An arginine on one helix of DnaJ-like protein subfamily B member 6, from ants (Formicidae), is the most distinctive residue of the site considered here. Its long side chain offers a hydrocarbon stem to lean against and a positive tip for salt bridges and hydrogen bonds. The binder is a helical minibinder of 89 residues. All structures and binding effects described here come from computation, and none is a laboratory measurement.

Target sequence, possibly one domain of the protein: MVDYYKVLEVQRTATSGDIKKAYRKLALKWHPDKNPDNLEEANKKFKEISEAYEVLSDGECSDLSIIC

Starting binder: PLSEKAKRELLAGLKVIARELRDLAFELARRIRNGEPVFVPDFYIALVFHNLSMSLIEDLQNGEPADDGPAILEAARSFYRKTKAKLAQ

Structure prediction before any mutation:
Amino acid sequence: MVDYYKVLEVQRTATSGDIKKAYRKLALKWHPDKNPDNLEEANKKFKEISEAYEVLSDGECSDLSIIC
Amino acid sequence: PLSEKAKRELLAGLKVIARELRDLAFELARRIRNGEPVFVPDFYIALVFHNLSMSLIEDLQNGEPADDGPAILEAARSFYRKTKAKLAQ
């Protein structure tokens, strides 16, 4: 099972805002312009962070899911 | 904090680049589907920056902070220009 919180480098208690900011930070970090010698790893990261964000942004009721 | 003028310019730029990245992603997907030689990771990068652009548009329209907006916009534009140049070859 993929740990999407680890992929985005956030705690499991991260808010939707925290997740969004982490996604933006990682996209800038792994941008091809900043990773010209490691495009294969950078591209793998983009696939991973895209999947993580899609999952976590859709399922974001984590703080309210217990209450909901 | 961004000035109101800077926010308007950022929003306008994000709307343009979001549409451009969407169109780029469609073109890359078409080439992949047709078996054309495509650097497949460019498709994922286009999707990421399209999604980031849409997220920032939503934040700005809701009055939320977008301090990382200019950096994201410039990164998206750089990627778009370079990728379009590759496809034109």

That arginine is the target's R24, and the starting binder surrounds it with L52, S55, L56 and D59 from helix 2 and D68 and I72 from helix 3. Nearby, binder I45, V48 and F49 cover a largely nonpolar patch formed by target Y23, A27, H31, P32 and F46, while binder S78 and K82 reach target D33. Every swap below is made in the binder, on the best design so far.

The A6E mutant is thought to be about as able to bind the target as the starting design. Position 6 lies in helix 1, where neither alanine nor glutamate makes lasting contact with the target, so the new charge has no partner there. The swap is not kept.

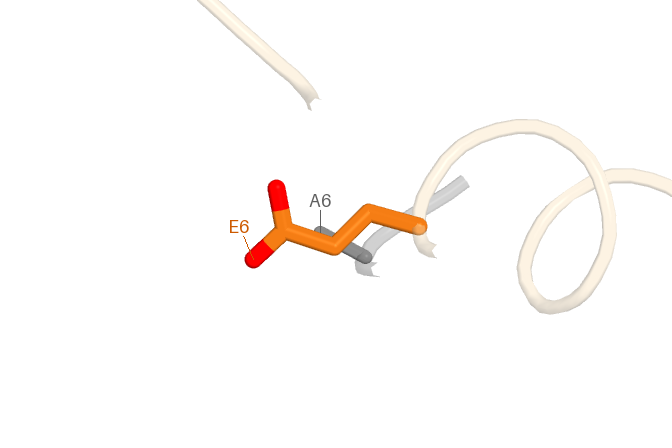
The A6E swap, with no target residue near enough to draw; close-ups show the old side chain in gray, the new one in orange and target residues in blue. The close-ups each come from a single predicted structure, whose polar contacts are dashed; the text counts only contacts that most of the models share.

According to the prediction, S55T/D59E binds better than the starting design. Threonine keeps the serine's hydrogen bond to target R24 and, with its extra methyl group, also rests against target K20. D59 formed salt bridges to K20 and R24; the longer E59 pairs only with R24, while binder E58 takes over K20. Binder D68 also settles against R24. Giving each positive side chain its own glutamate may help, although the two swaps cannot be judged separately. Both are carried forward.

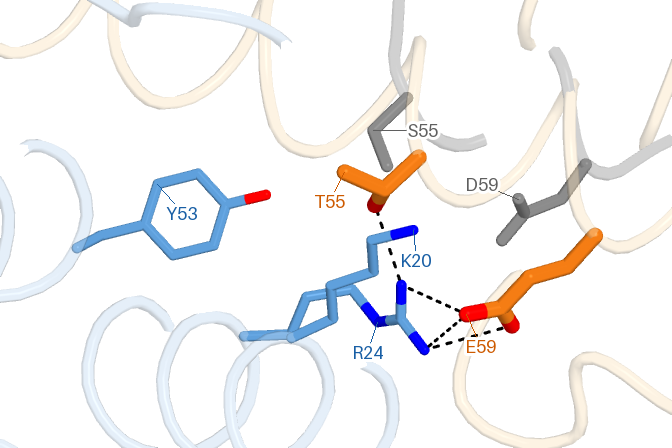
S55T and D59E beside target K20, R24 and Y53.

For P41L/V48M, predicted binding is weaker than that of the best design so far. Leucine lies against target N43, as proline did. Methionine at 48 keeps the valine's contact with target F46 but trades Y23 for A27, and neighboring binder F49 loses touch with F46. A longer side chain may disturb the fit on this patch, though P41L could contribute too. Both swaps are dropped.

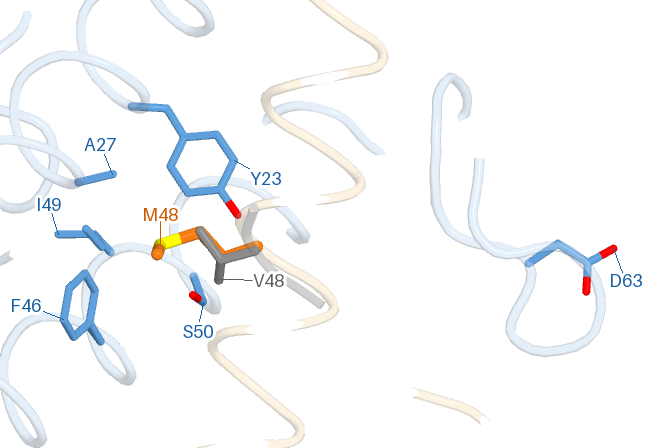
V48M among target Y23, A27, F46, I49, S50 and D63.

With E59L/K82L, computed affinity worsens sharply. Each swap removes a salt bridge: L59 only grazes target R24, and L82 no longer reaches target D33. The binder shifts, losing the hydrogen bond from T55 to R24 and the backbone hydrogen bond from A75 to target H31, while its R22, F26 and H50 meet target L64. Leucine cannot complement a charge, and these ion pairs probably help hold the binder in register. Neither swap is kept.

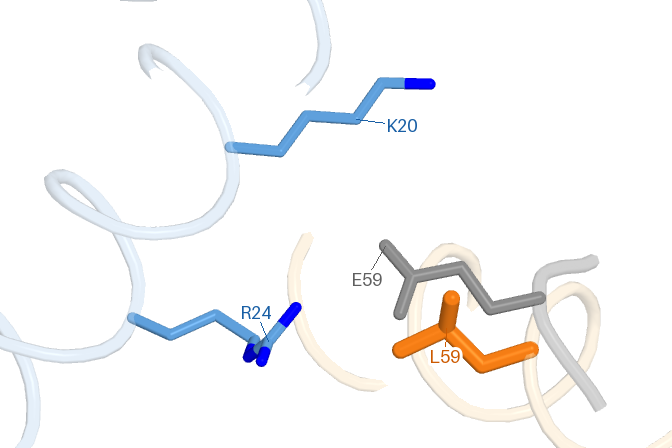
E59L near target K20 and R24.

The binder bearing V40E/H50R is expected to engage the target more tightly than the best design so far. Neither helix 2 position has a steady target contact before or after. The difference appears at binder Y44, which now lies against target F46 and S50 and hydrogen-bonds to S50. The effect seems indirect, and the contacts do not reveal which swap causes it. Both are carried forward.

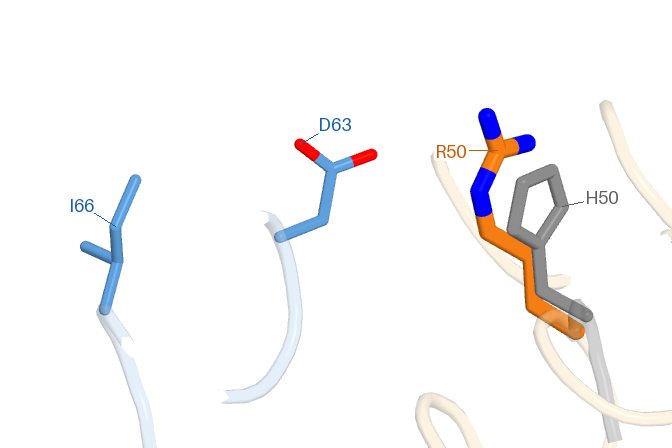
H50R with target D63 and I66.

The P41T/F43L/T55V/E59D mutant is thought to be far less able to bind. T41 still meets target N43, and position 43 of the binder stays clear of the target. Valine has threonine's shape without its hydroxyl, so V55 loses the hydrogen bond to target R24 and merely brushes K20 and Y53. D59 again pairs with K20 and R24, and E58 loses K20. Binder A71 gains contact with target L28, but Y44 gives up its F46 contact and its hydrogen bond to S50. The missing hydroxyl is a plausible cause, though not an isolated one, and all four swaps are discarded.

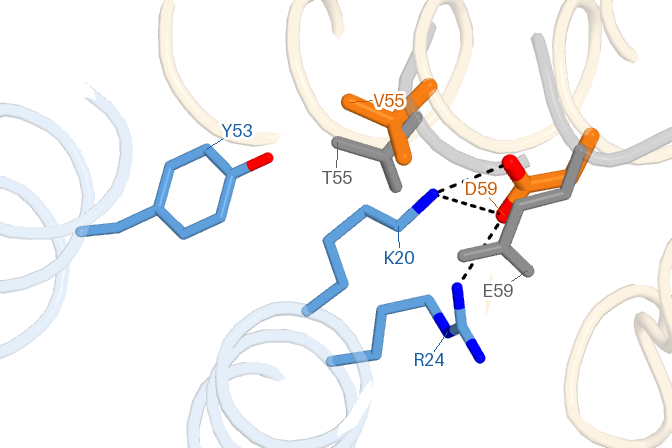
T55V and E59D beside target K20, R24 and Y53.

According to the prediction, F43L/I45H/L56F/A75L binds far worse than the best design so far. Some contacts are added: L43 reaches target I67, and H45 keeps F46 while touching P32 and hydrogen-bonding to target N43. F56 lies against R24, as leucine did. However, L75 touches target H31 without the alanine's backbone hydrogen bond. Hydrogen bonds from binder Y44 to S50 and from binder N51 to Y23 also disappear. Bulkier side chains at 56 and 75, or a polar one at 45, may keep the helices from seating well. The set is dropped.

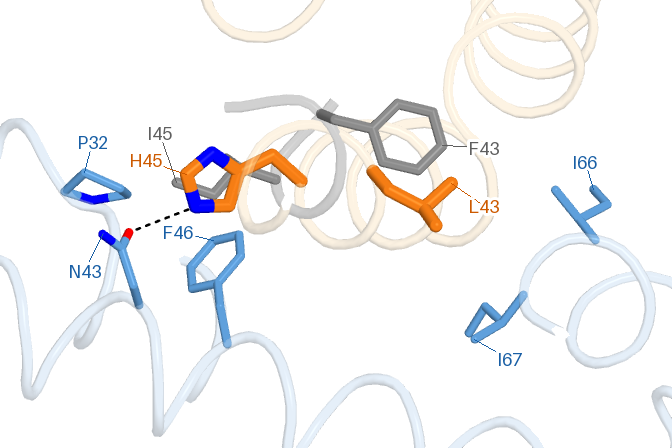
I45H and F43L with target P32, N43, F46, I66 and I67.

For L52A, predicted binding is far stronger than that of the best design so far. Leucine in the middle of helix 2 touched target Y23, R24 and A27, whereas alanine touches only R24. Binder V48 now reaches A27 and makes a backbone hydrogen bond to Y23, and binder F26 meets target I66, although Y44 loses S50. Because this swap comes alone, the gain belongs to it. The leucine probably acted as a spacer, and trimming it lets the helix settle closer. A52 is carried forward.

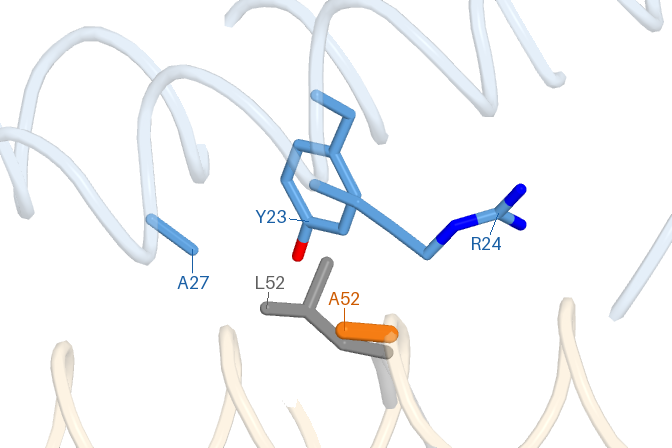
L52A facing target Y23, R24 and A27.

With F39A/I45R/T55S/E59D, computed affinity declines. Alanine at 39 loses the phenylalanine's contact with target N43. R45 keeps F46, adds P32 and hydrogen-bonds to N43, much as histidine did, but it brings a charge to a nonpolar patch. S55 retains the threonine's contacts with K20 and R24, and D59 pairs with both. Reversing the earlier favorable pair of swaps may account for some of the decline, but the contacts do not settle this. None of the four is kept.

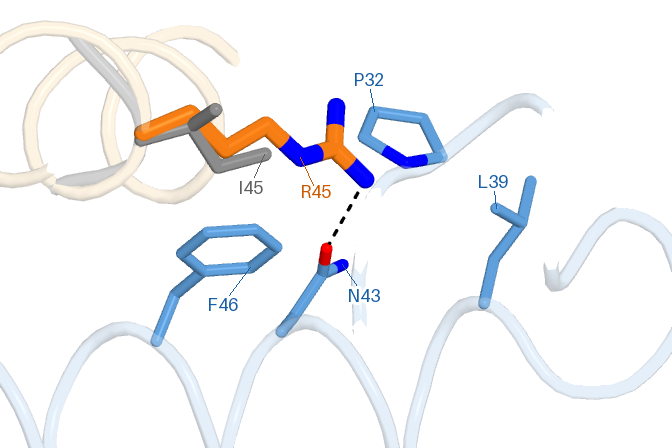
I45R with target P32, L39, N43 and F46.

The binder bearing F39W/T55A/L56F/A71F is expected to engage the target far less tightly. Tryptophan at 39 leaves target N43 for L39. A55 still touches K20 but cannot hydrogen-bond to R24. F56 and F71 keep their predecessors' partners, R24 and L28, adding bulk without finding new ones. The lost hydroxyl and L56F have each appeared in an earlier steep decline, so both are suspect, though neither is tested alone. These swaps are discarded.

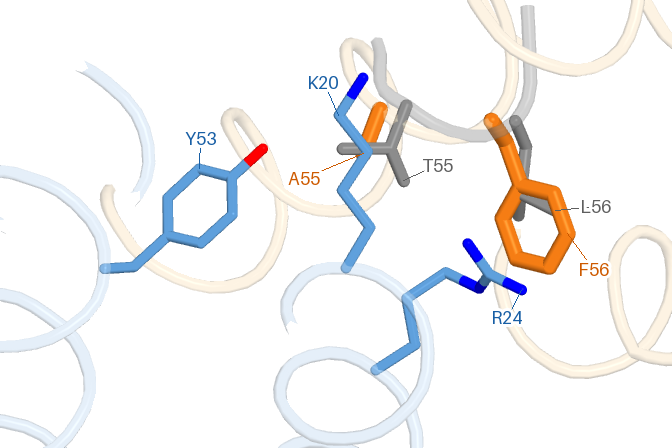
T55A and L56F beside target K20, R24 and Y53.

A6E, tried on the present design, is thought to leave the binder about as able to bind as before. Position 6 still has no target partner. Binder F26 loses its contact with target I66, which suggests that this contact matters little. Alanine stays.

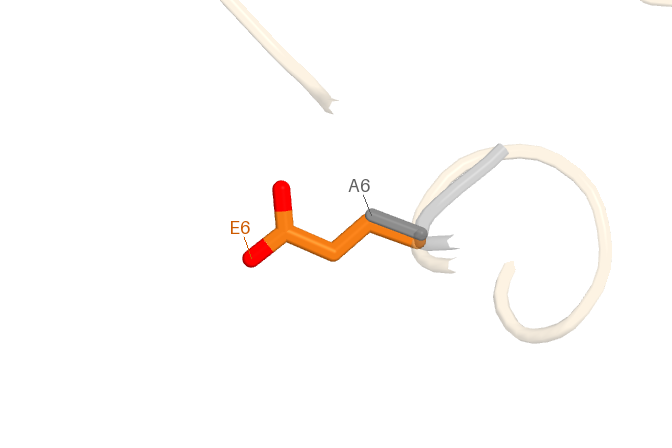
A6E, with no target residue close enough to be shown.

According to the prediction, E4A/D67E binds much like the best design so far. One swap removes a charge from helix 1, and the other lengthens an acidic side chain in the loop before helix 3. Neither position engages the target in either form, and the swaps are not adopted.

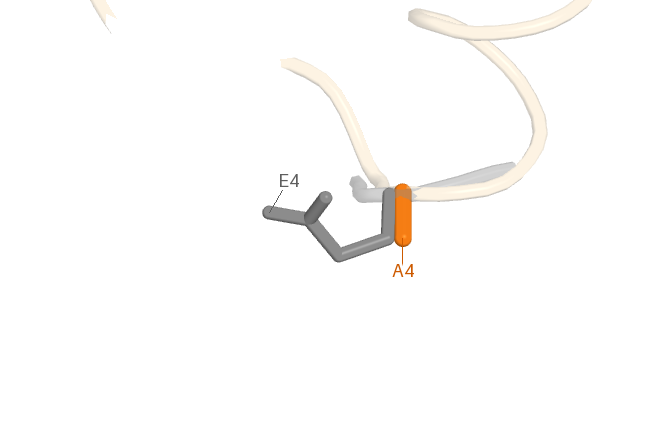
E4A, with no target residue within drawing range.

For N51H/D68K, predicted binding is far weaker, and the mutant cannot be placed reliably on the target. In the best design so far, N51 sits against target Y23 and Y53, while D68 leans on R24 and forms a salt bridge with it. Lysine would put a positive charge beside that arginine, and histidine might crowd the tyrosines. Either could be responsible, and both are dropped.

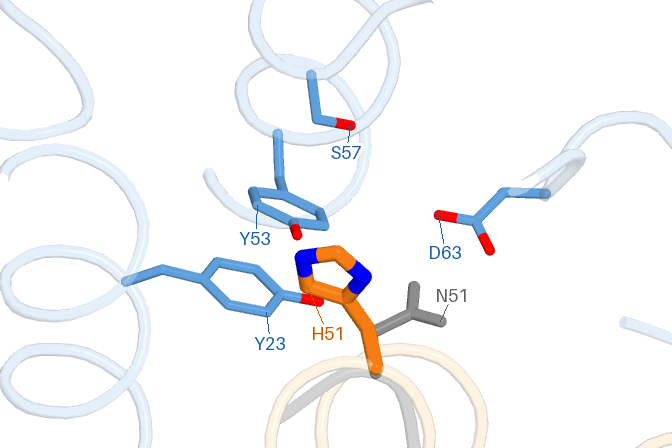
N51H, laid onto the earlier design's pose, with target Y23, Y53, S57 and D63.

With A12P/G13E/V38R/A76S, computed affinity improves. Positions 12 and 13 lie in helix 1, 38 in helix 2 and 76 in helix 3, and none holds a target contact before or after. Binder I45 gains target P32, while F39 loses N43. Proline usually strains a helix, whereas glutamate suits one better than glycine does, so the binder's shape may change subtly. The contacts do not explain the gain. All four swaps are carried forward.

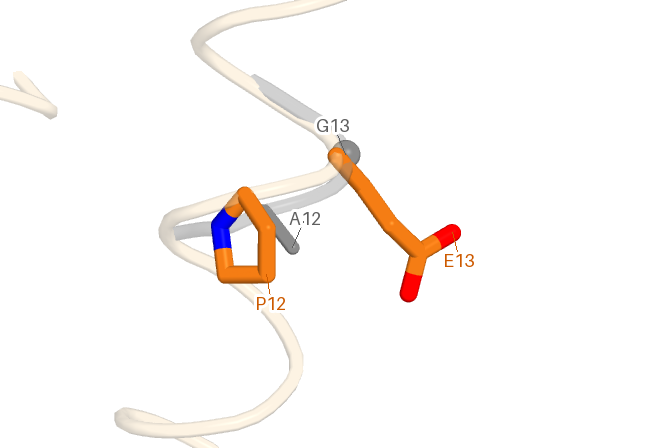
A12P and G13E, with no target residue near enough to draw.

The binder bearing A52R/S78N is expected to engage the target far less tightly, and no dependable arrangement of the complex emerges. A52 lay against target R24, and S78 hydrogen-bonded to target D33. Arginine brings bulk where trimming leucine helped, along with a positive charge facing R24. That seems the likelier cause, although asparagine may also disturb the bond to D33. Neither swap is kept.

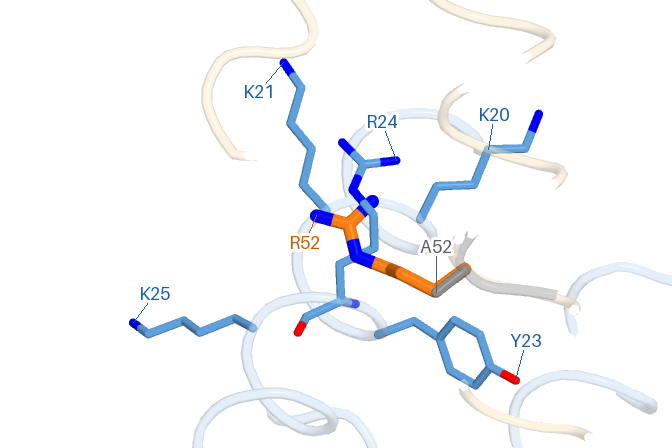
A52R, superimposed on the earlier design's pose, with target K20, K21, Y23, R24 and K25.

The F49E/D68K/F79Y/K82R mutant is thought to be far less able to bind, and its position on the target is uncertain. Glutamate replaces the ring that covered target A27, H31 and F46, and burying a charge there would be costly. D68K again removes a salt bridge to R24. The other swaps are chemically milder: F79 only skimmed H31, and arginine could in principle pair with D33 as K82 did. The set is discarded.

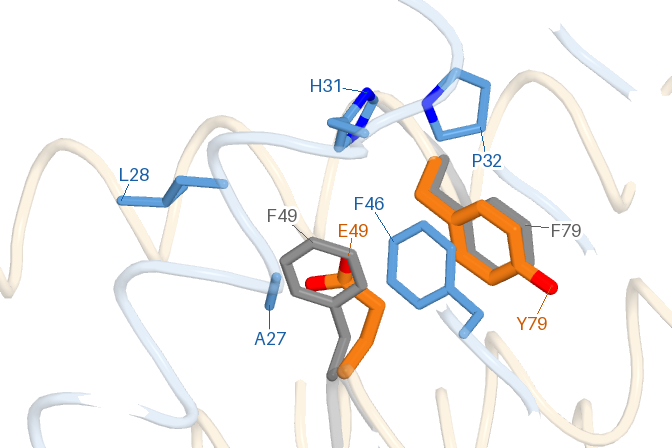
F49E and F79Y, laid onto the earlier design's pose, with target A27, L28, H31, P32 and F46.

The best design overall carries A12P/G13E/V38R/V40E/H50R/L52A/S55T/D59E/A76S. It is predicted to bind far better than the starting design, and its interface is modelled with confidence.

Final binder: PLSEKAKRELLPELKVIARELRDLAFELARRIRNGEPRFEPDFYIALVFRNASMTLIEELQNGEPADDGPAILEASRSFYRKTKAKLAQ

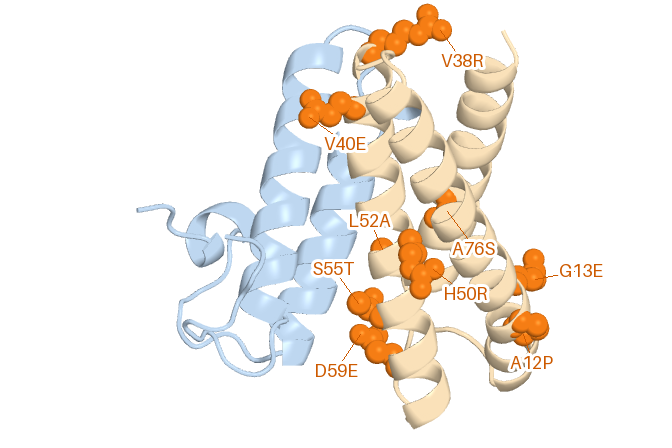
The whole final complex, with the target in pale blue, the binder in pale orange and side chains that differ from the start as orange spheres.

The predictions favor a binder that surrounds target R24 with complementary chemistry: acidic side chains at 59 and 68, a hydroxyl at 55, and aliphatic support from L56 and I72. Threonine at 55 with glutamate at 59 is the preferred combination, leaving E58 to pair with target K20. The clearest single preference is for a small residue at 52, where alanine does far better than leucine.

On the neighboring patch, the favored design uses nonpolar I45, V48 and F49, flanked by Y44 against target F46 and K47 and by N51 against Y23 and Y53. Along helix 3, small A71 and A75 meet target L28 and H31, while the S78 hydroxyl and the positive K82 hold D33.

The predictions argue against positive charge facing R24, loss of the hydroxyl at 55 or of the salt bridges, polar or charged replacements at 45 and 49, and added bulk at 48, 52, 56, 71 or 75. Most of these cautions come from combined swaps and are correspondingly tentative. Positions away from the interface can help indirectly, but at the interface this target appears to prefer a close fit with matched charges over larger side chains.